Student: A glutamate on one of the target's loops has side chains from both antibody chains gathered around it. The target is a bacterial mRNA interferase toxin of the RelE/StbE family, from a type II toxin-antitoxin system: MIRVIYARAFDKQYKKLPAPLRLKFKERRDIFLEDPLSPILNKHKLHGEYGGLFGINVTGDYRAVYRNIDEETIEFIAIGTHHQLYGS

The starting binder is an antibody Fv: VH: EVQLLESGGGLVQPGGSLRLSCAASGFTFSDYWMMWVRQAPGKGLEWVSSINKDGDSTFYADTVKGRFTISRDNSKNTLYLQMNSLRAEDTAVYYCARSRGSSATFVLYWGQGTLVTVSS VL: QSALTQPASVSGSPGQSITISCTGTSSGNIGPMYISWYQQHPGKAPKLMIYDTDTRRSGVSNRFSGSKSGNTASLTISGLQAEDEADYYCSSYASRSTFVFGTGTKVTVL

Here is the predicted structure of the unmutated complex.
């Protein structure tokens, strides 16, 4: 089973989200743990200040950012709108 | 320690059948997609088949579809490959393989392989 | 047949850097896909070296690096050592939960 950990910045951002968005993230996280290449996630490599990290879609506008800690552990770093995370 | 131990290889005539087994230990077998990958002598790696954690979804390379059946018994921590209508081109070392987790995006652990020889 | 093409062999002298290419065909385009790389010594099972195109497996030397540009992924081995002499395979996750392995590259250390 893939282990998931959460950065402090993610926890702060997550707590500010409305409950429906928090539930949507949990649904997408569960899909991610089953198949990280599922089309609904739109997994993509990030560049710029998040270079070396990956993004997945939570909704049409919301994204979650994660990194691989090792082969069986990932860390969610940030969650927010595309603009909040990437500036556009 | 993750261990995968294949068995059931051997010499078989064309048109014959064999069943391969893979005994798994060192991890919760029922949490993982499992795979078979083969390698003909002196040749490259070829993915053969994958199975999800519950065994209700199976996937096959076109070269084996309709002849091979992947299955699992989670109570025995064992993966199987039933190979029917064997051909000379099925001659290979067959590896049991485990993915990263509940998905089959890459192979993280490999067994040592079992040799299947299909020859008259 | 494999949809991922690699050179049959690549050689280098100790201390040099070498690069192994992995190129998709029209039926096996790797553009949006993530690539893994496996090392195989003679008589041994393959070993995962790189996953998600450029992420090293824990315990793999930083002499190994992966990259991708367009339809070609690359494995670079810097500071080549005798122990790097092996066969190397790329692989991608294909549609419908299937895998494709590359044709394989024999690395020779001169």

Tutor: That glutamate is E71. Binder residues carry HC or LC, for heavy or light chain, and unprefixed residues are the target's; numbering runs sequentially along each chain. All structures and binding effects here are computed, not measured. Each mutant is built on and compared with the reference, the best design so far.

Student: LC S58 in CDR-L2 hydrogen-bonds to E71, and LC Y93 in CDR-L3 rests on L37. Would LC S58N with LC Y93V make binding worse or better?

Tutor: Neither, by prediction. The asparagine keeps only its backbone's hydrogen bond to E71, and the valine still meets L37, so neither original side chain seems essential.

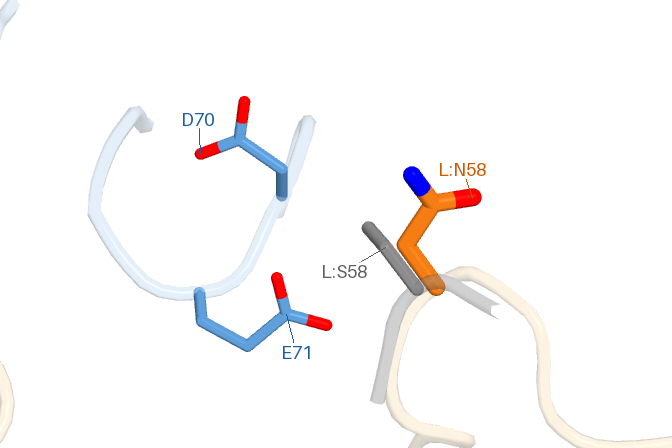
LC S58N beside D70 and E71, with the old side chain gray, the new one orange and target residues blue. The close-ups each come from a single predicted structure, whose polar contacts are dashed; the discussion ignores those that don't recur across predictions.

Student: HC R100 in CDR-H3 lies against I2 and E71 and hydrogen-bonds to N68 and the E71 backbone. Is HC R100V with LC Y93L, at the L37 contact, a gain, a loss or neutral?

Tutor: Neutral, as modelled. The valine trades those contacts for one with E72, and the leucine stays on L37. The arginine's hydrogen bonds appear dispensable.

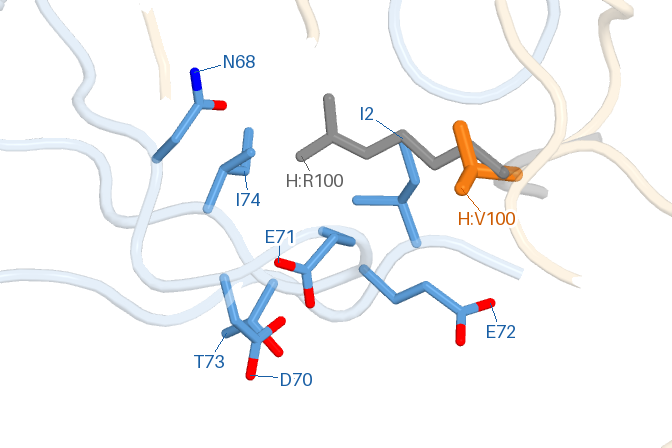
HC R100V with I2, N68, E71 and E72.

Student: HC L108 in CDR-H3 sits against E71 and E72, while LC R56 in CDR-L2 grazes E71. Is HC L108F with LC R56S beneficial, detrimental or neutral?

Tutor: Predicted to be severely detrimental. No reliable pose emerges. The ring may crowd the glutamates, or the positive charge may be missed.

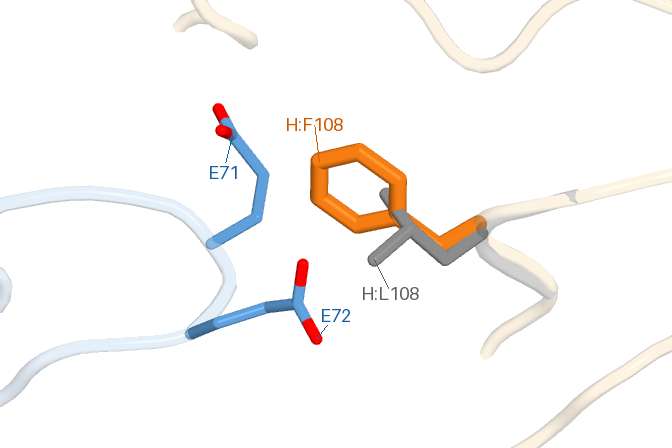
HC L108F, laid onto the earlier design's pose, beside E71 and E72.

Student: LC M33 in CDR-L1 has no steady contact, and LC T55 in CDR-L2 just brushes N68. Is LC M33K with LC T55Q an upgrade or a downgrade?

Tutor: A predicted upgrade, and the new reference. The glutamine lies on F54 and hydrogen-bonds to N68, plausibly because it reaches farther. The lysine makes no lasting contact, though it may contribute. Elsewhere, LC R57 gains a salt bridge to E71, and HC Y109 replaces HC Y32 in hydrogen-bonding to E72.

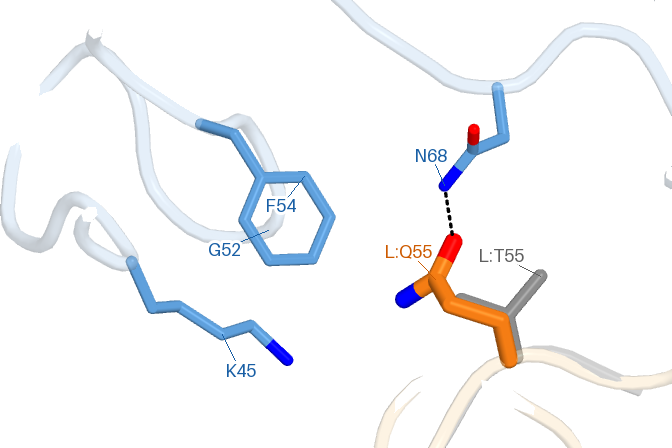
LC T55Q with K45, G52, F54 and N68.

Student: HC Y32 in CDR-H1 leans on M1 and hydrogen-bonds to its backbone. Does HC Y32H, with HC L108F at the glutamate pair, strengthen binding?

Tutor: No, computed binding weakens. The histidine keeps the hydrogen bond without the packing, and the phenylalanine reaches E71 but not E72. LC Y51 and LC R57 also stop packing against E71, suggesting that the ring displaces its neighbours.

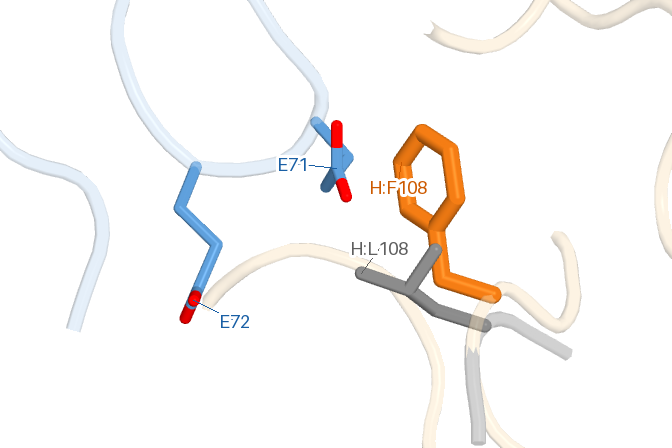
HC L108F beside E71 and E72.

Student: Framework residue LC Y51 touches N68 and E71 and hydrogen-bonds to the D70 backbone. What's the verdict on LC Y51F with LC Y93T, over by L37?

Tutor: Neutral; predicted binding is about unchanged. The phenylalanine covers N68, D70 and E71, so the ring probably matters more than the hydroxyl. The threonine hardly reaches L37, apparently a minor contact.

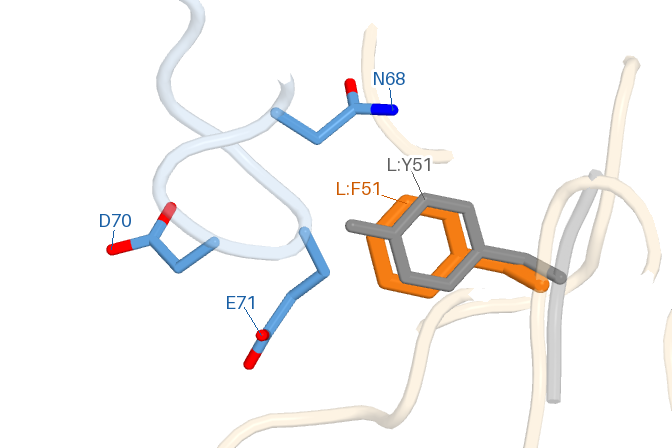
LC Y51F with N68, D70 and E71.

Student: LC D52 in CDR-L2 forms a salt bridge with K43, and LC S58 hydrogen-bonds to E71. Would LC D52Y with LC S58K make things worse or better?

Tutor: Far worse, in the prediction, with no settled pose. Replacing the lysine's acidic partner with a bulky ring is a likely cause, though LC K58 could also be a poor fit.

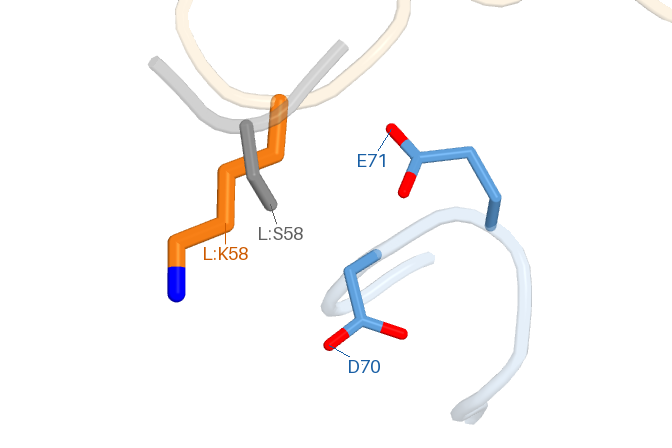
LC S58K beside D70 and E71.

Student: HC S103 in CDR-H3 skims E34, D35 and P36. How would you label HC S103Q with HC L108F, against E71 and E72: gain, loss or neutral?

Tutor: A predicted loss. The glutamine reaches I2 and P36, but the phenylalanine again misses E72, and LC Y51 again loses its D70 bond and E71 packing. That repetition implicates the ring without isolating it.

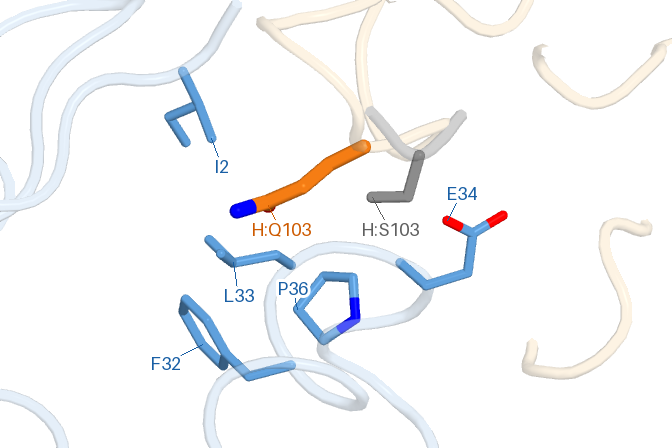
HC S103Q near I2, E34 and P36, with the old binder laid onto the new pose.

Student: HC D54 in CDR-H2 and HC S99 in CDR-H3 make no steady contact. Which label suits HC D54G with HC S99G: beneficial, detrimental or neutral?

Tutor: Beneficial, as computed, so both carry forward. The contacts don't explain it: neither glycine engages the target, while HC R100 leaves E71 and HC Y109 loses its E72 bond. Perhaps the loops settle more easily.

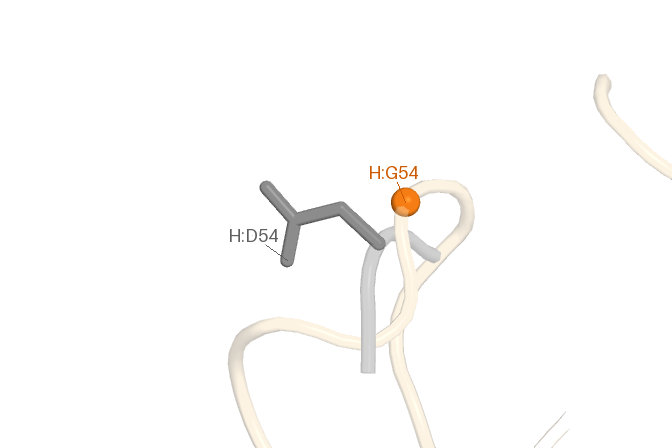
HC D54G, with no target residue near enough to draw.

Student: HC R98 in CDR-H3 forms a salt bridge with E72, and HC Y32 holds M1. Is HC Y32N with HC R98E an upgrade or a downgrade?

Tutor: A steep predicted downgrade. The asparagine retains only the bond to M1's backbone, and the salt bridge disappears. Putting an acid opposite E72 probably adds repulsion.

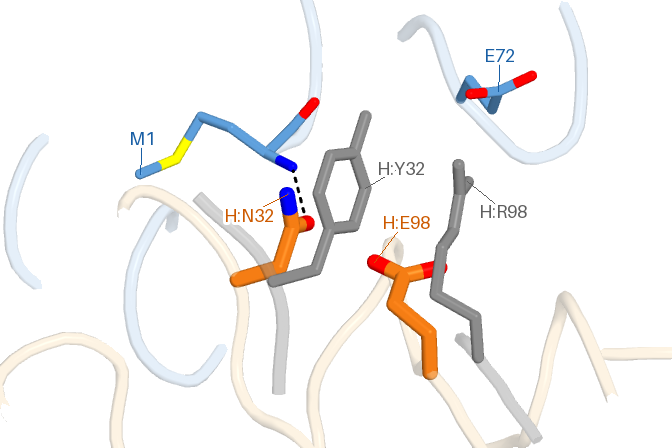
HC Y32N and HC R98E with M1 and E72.

Student: HC R100 now touches I2 and sits near the like-charged K43; HC S102, in the same loop, meets E34 and P36. Does HC R100K with HC S102H bind more strongly?

Tutor: No, predicted binding weakens sharply. The lysine contacts I2 and E71, but the histidine only grazes I2, L33 and E34, and LC S95 lets go of D35 and L37. Histidine may be too large for serine's place.

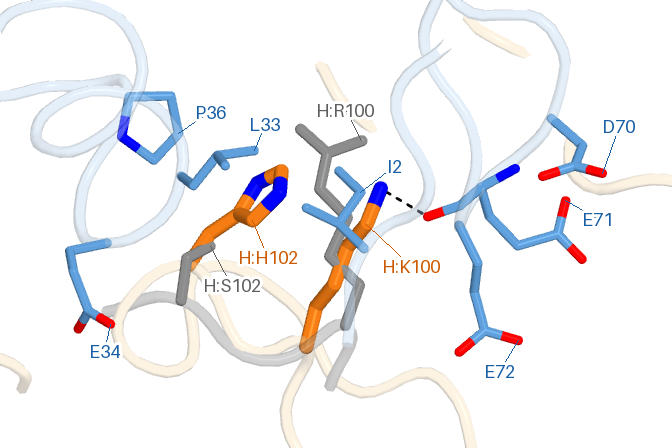
HC R100K and HC S102H with I2, L33, E34, P36 and E71.

Student: HC L108 lies against both glutamates, while LC F99 in CDR-L3 has no lasting contact. Your verdict on HC L108D with LC F99Y?

Tutor: Very unfavourable, with much weaker modelled binding and no dependable pose. An aspartate would be expected to repel E71 and E72, though the tyrosine's part is unknown.

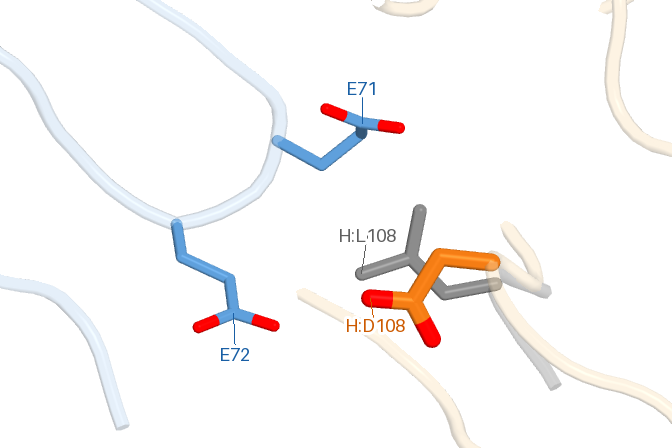
HC L108D beside E71 and E72.

Student: HC G101 in CDR-H3 lightly touches M1 and L33, and LC R57 in CDR-L2 packs and pairs charges with E71. Would HC G101A with LC R57L be worse or better?

Tutor: Much worse, by prediction; the complex finds no convincing arrangement. Leucine cannot form the salt bridge, and alanine may strain a loop that needs glycine.

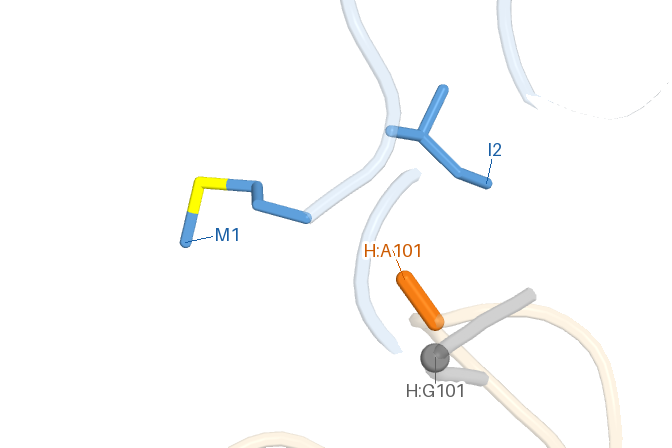
HC G101A near M1 and I2.

Student: Take HC R100, on I2, and HC L108, on E71 and E72. Is HC R100S with HC L108M a gain, a loss or neutral?

Tutor: A large predicted loss. The serine scarcely reaches I2, and the methionine misses E72. Salt bridges from HC K53 to E34 and LC R57 to E71 also go. Valine was tolerated at HC 100, so poorer packing seems likelier than the arginine's missing charge.

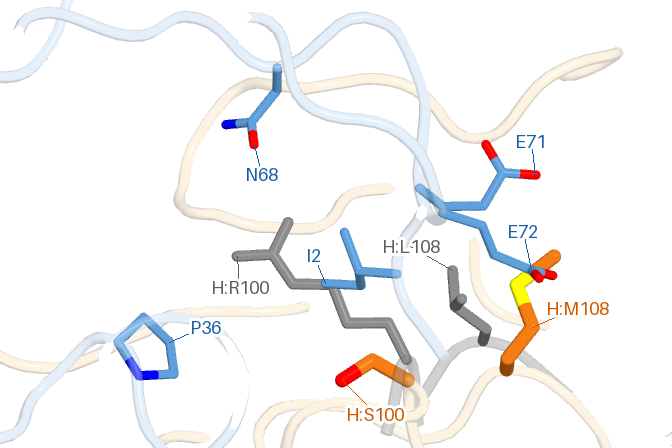
HC R100S and HC L108M with I2, P36, E71 and E72.

Student: HC D31 in CDR-H1 brushes M1, and HC R98 pairs with E72. Is HC D31S with HC R98I beneficial, detrimental or neutral?

Tutor: Strongly detrimental, as modelled. Neither new residue holds a contact, and LC Q55 loses its N68 bond. With isoleucine, as with glutamate, the missing E72 salt bridge is the common suspect.

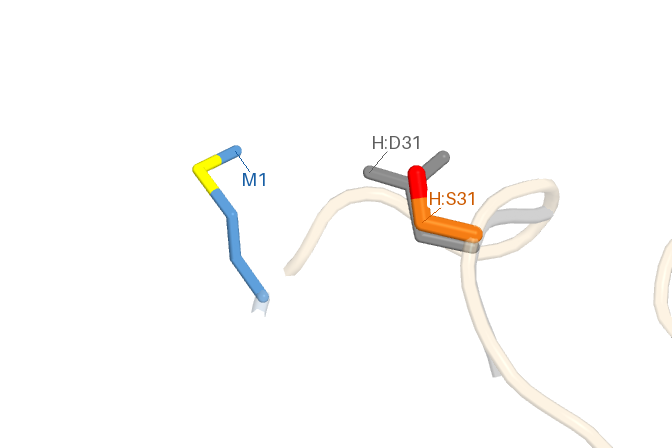
HC D31S beside M1.

Student: LC Y34 in CDR-L1 rests on L37 and K43, and HC R100 lies on I2, close to K43. Is HC R100Y with LC Y34W an upgrade or a downgrade?

Tutor: An upgrade, by prediction, and it becomes the reference. The tryptophan spreads across K43, H44, K45 and F54, while the tyrosine covers I2 and P36. LC S95 gains contacts with P39 and the L37 backbone. Broader packing and less repulsion near K43 could both help.

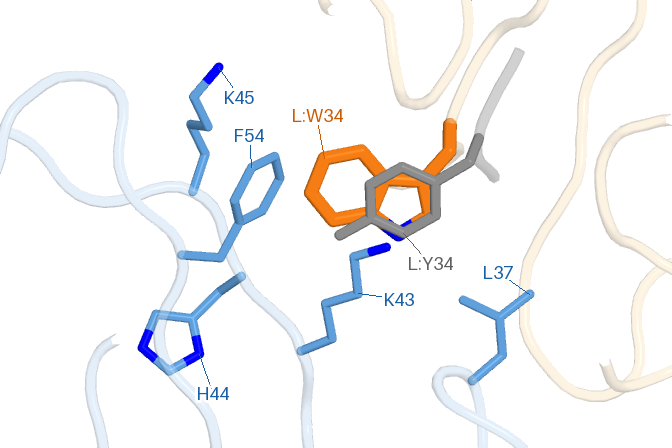
LC Y34W with L37, K43, H44, K45 and F54.

Student: LC S95 in CDR-L3 nestles against L37 and P39 and hydrogen-bonds to the L37 backbone; HC D31 grazes M1. Does HC D31G with LC S95R give stronger binding?

Tutor: No, it is expected to weaken. Neither replacement keeps a steady contact. Arginine is probably too long for the serine's spot, though the glycine may share the cost.

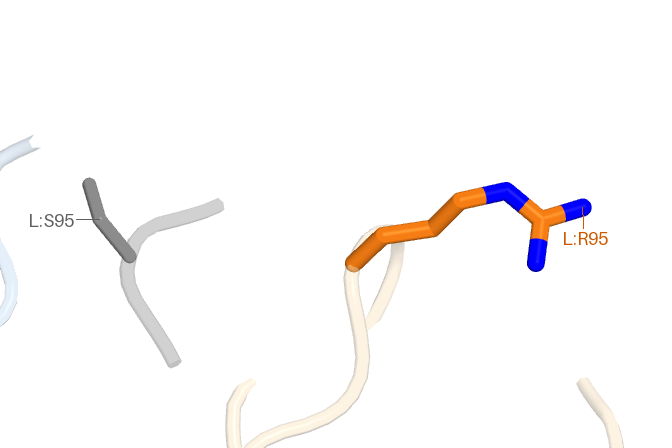
LC S95R, with the old binder laid onto the new pose and no target residue near enough to draw.

Student: Which design comes out best overall?

Tutor: The one with HC D54G, HC S99G, HC R100Y, LC M33K, LC Y34W and LC T55Q, predicted to bind far better than the start: VH: EVQLLESGGGLVQPGGSLRLSCAASGFTFSDYWMMWVRQAPGKGLEWVSSINKGGDSTFYADTVKGRFTISRDNSKNTLYLQMNSLRAEDTAVYYCARGYGSSATFVLYWGQGTLVTVSS VL: QSALTQPASVSGSPGQSITISCTGTSSGNIGPKWISWYQQHPGKAPKLMIYDTDQRRSGVSNRFSGSKSGNTASLTISGLQAEDEADYYCSSYASRSTFVFGTGTKVTVL

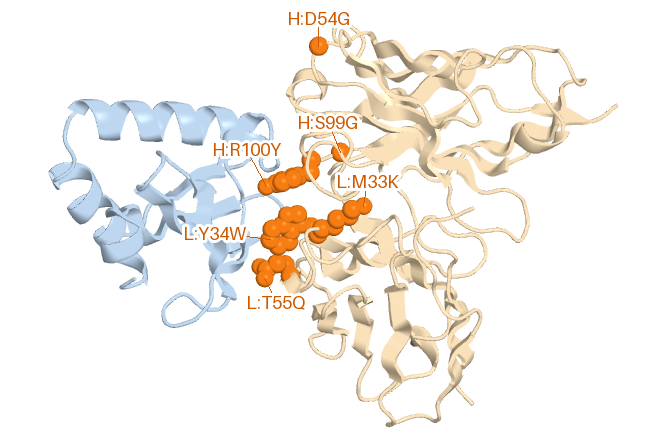
The final complex, with the target pale blue, the binder pale orange and side chains that differ from the start as orange spheres.

Student: So what does this target want from a binder?

Tutor: Since the changes come in pairs, individual roles are inferred. The predictions favor complementary charges: HC R98 for E72, HC K53 for E34, LC D52 for K43 and LC D54 for K45. Around E71 they favor leucine at HC 108 and a ring at LC 51. They also favor tryptophan at LC 34 across K43 to K45 and F54, tyrosine at HC 100 over I2 and P36, tyrosine at HC 32 by M1, and glutamine at LC 55 reaching N68. Glycines suit HC 54 and HC 99, while LC 93 is permissive. They argue against acids facing E71 and E72, broken salt bridges, a ring at HC 108, and larger side chains at HC 101, HC 102 or LC 95.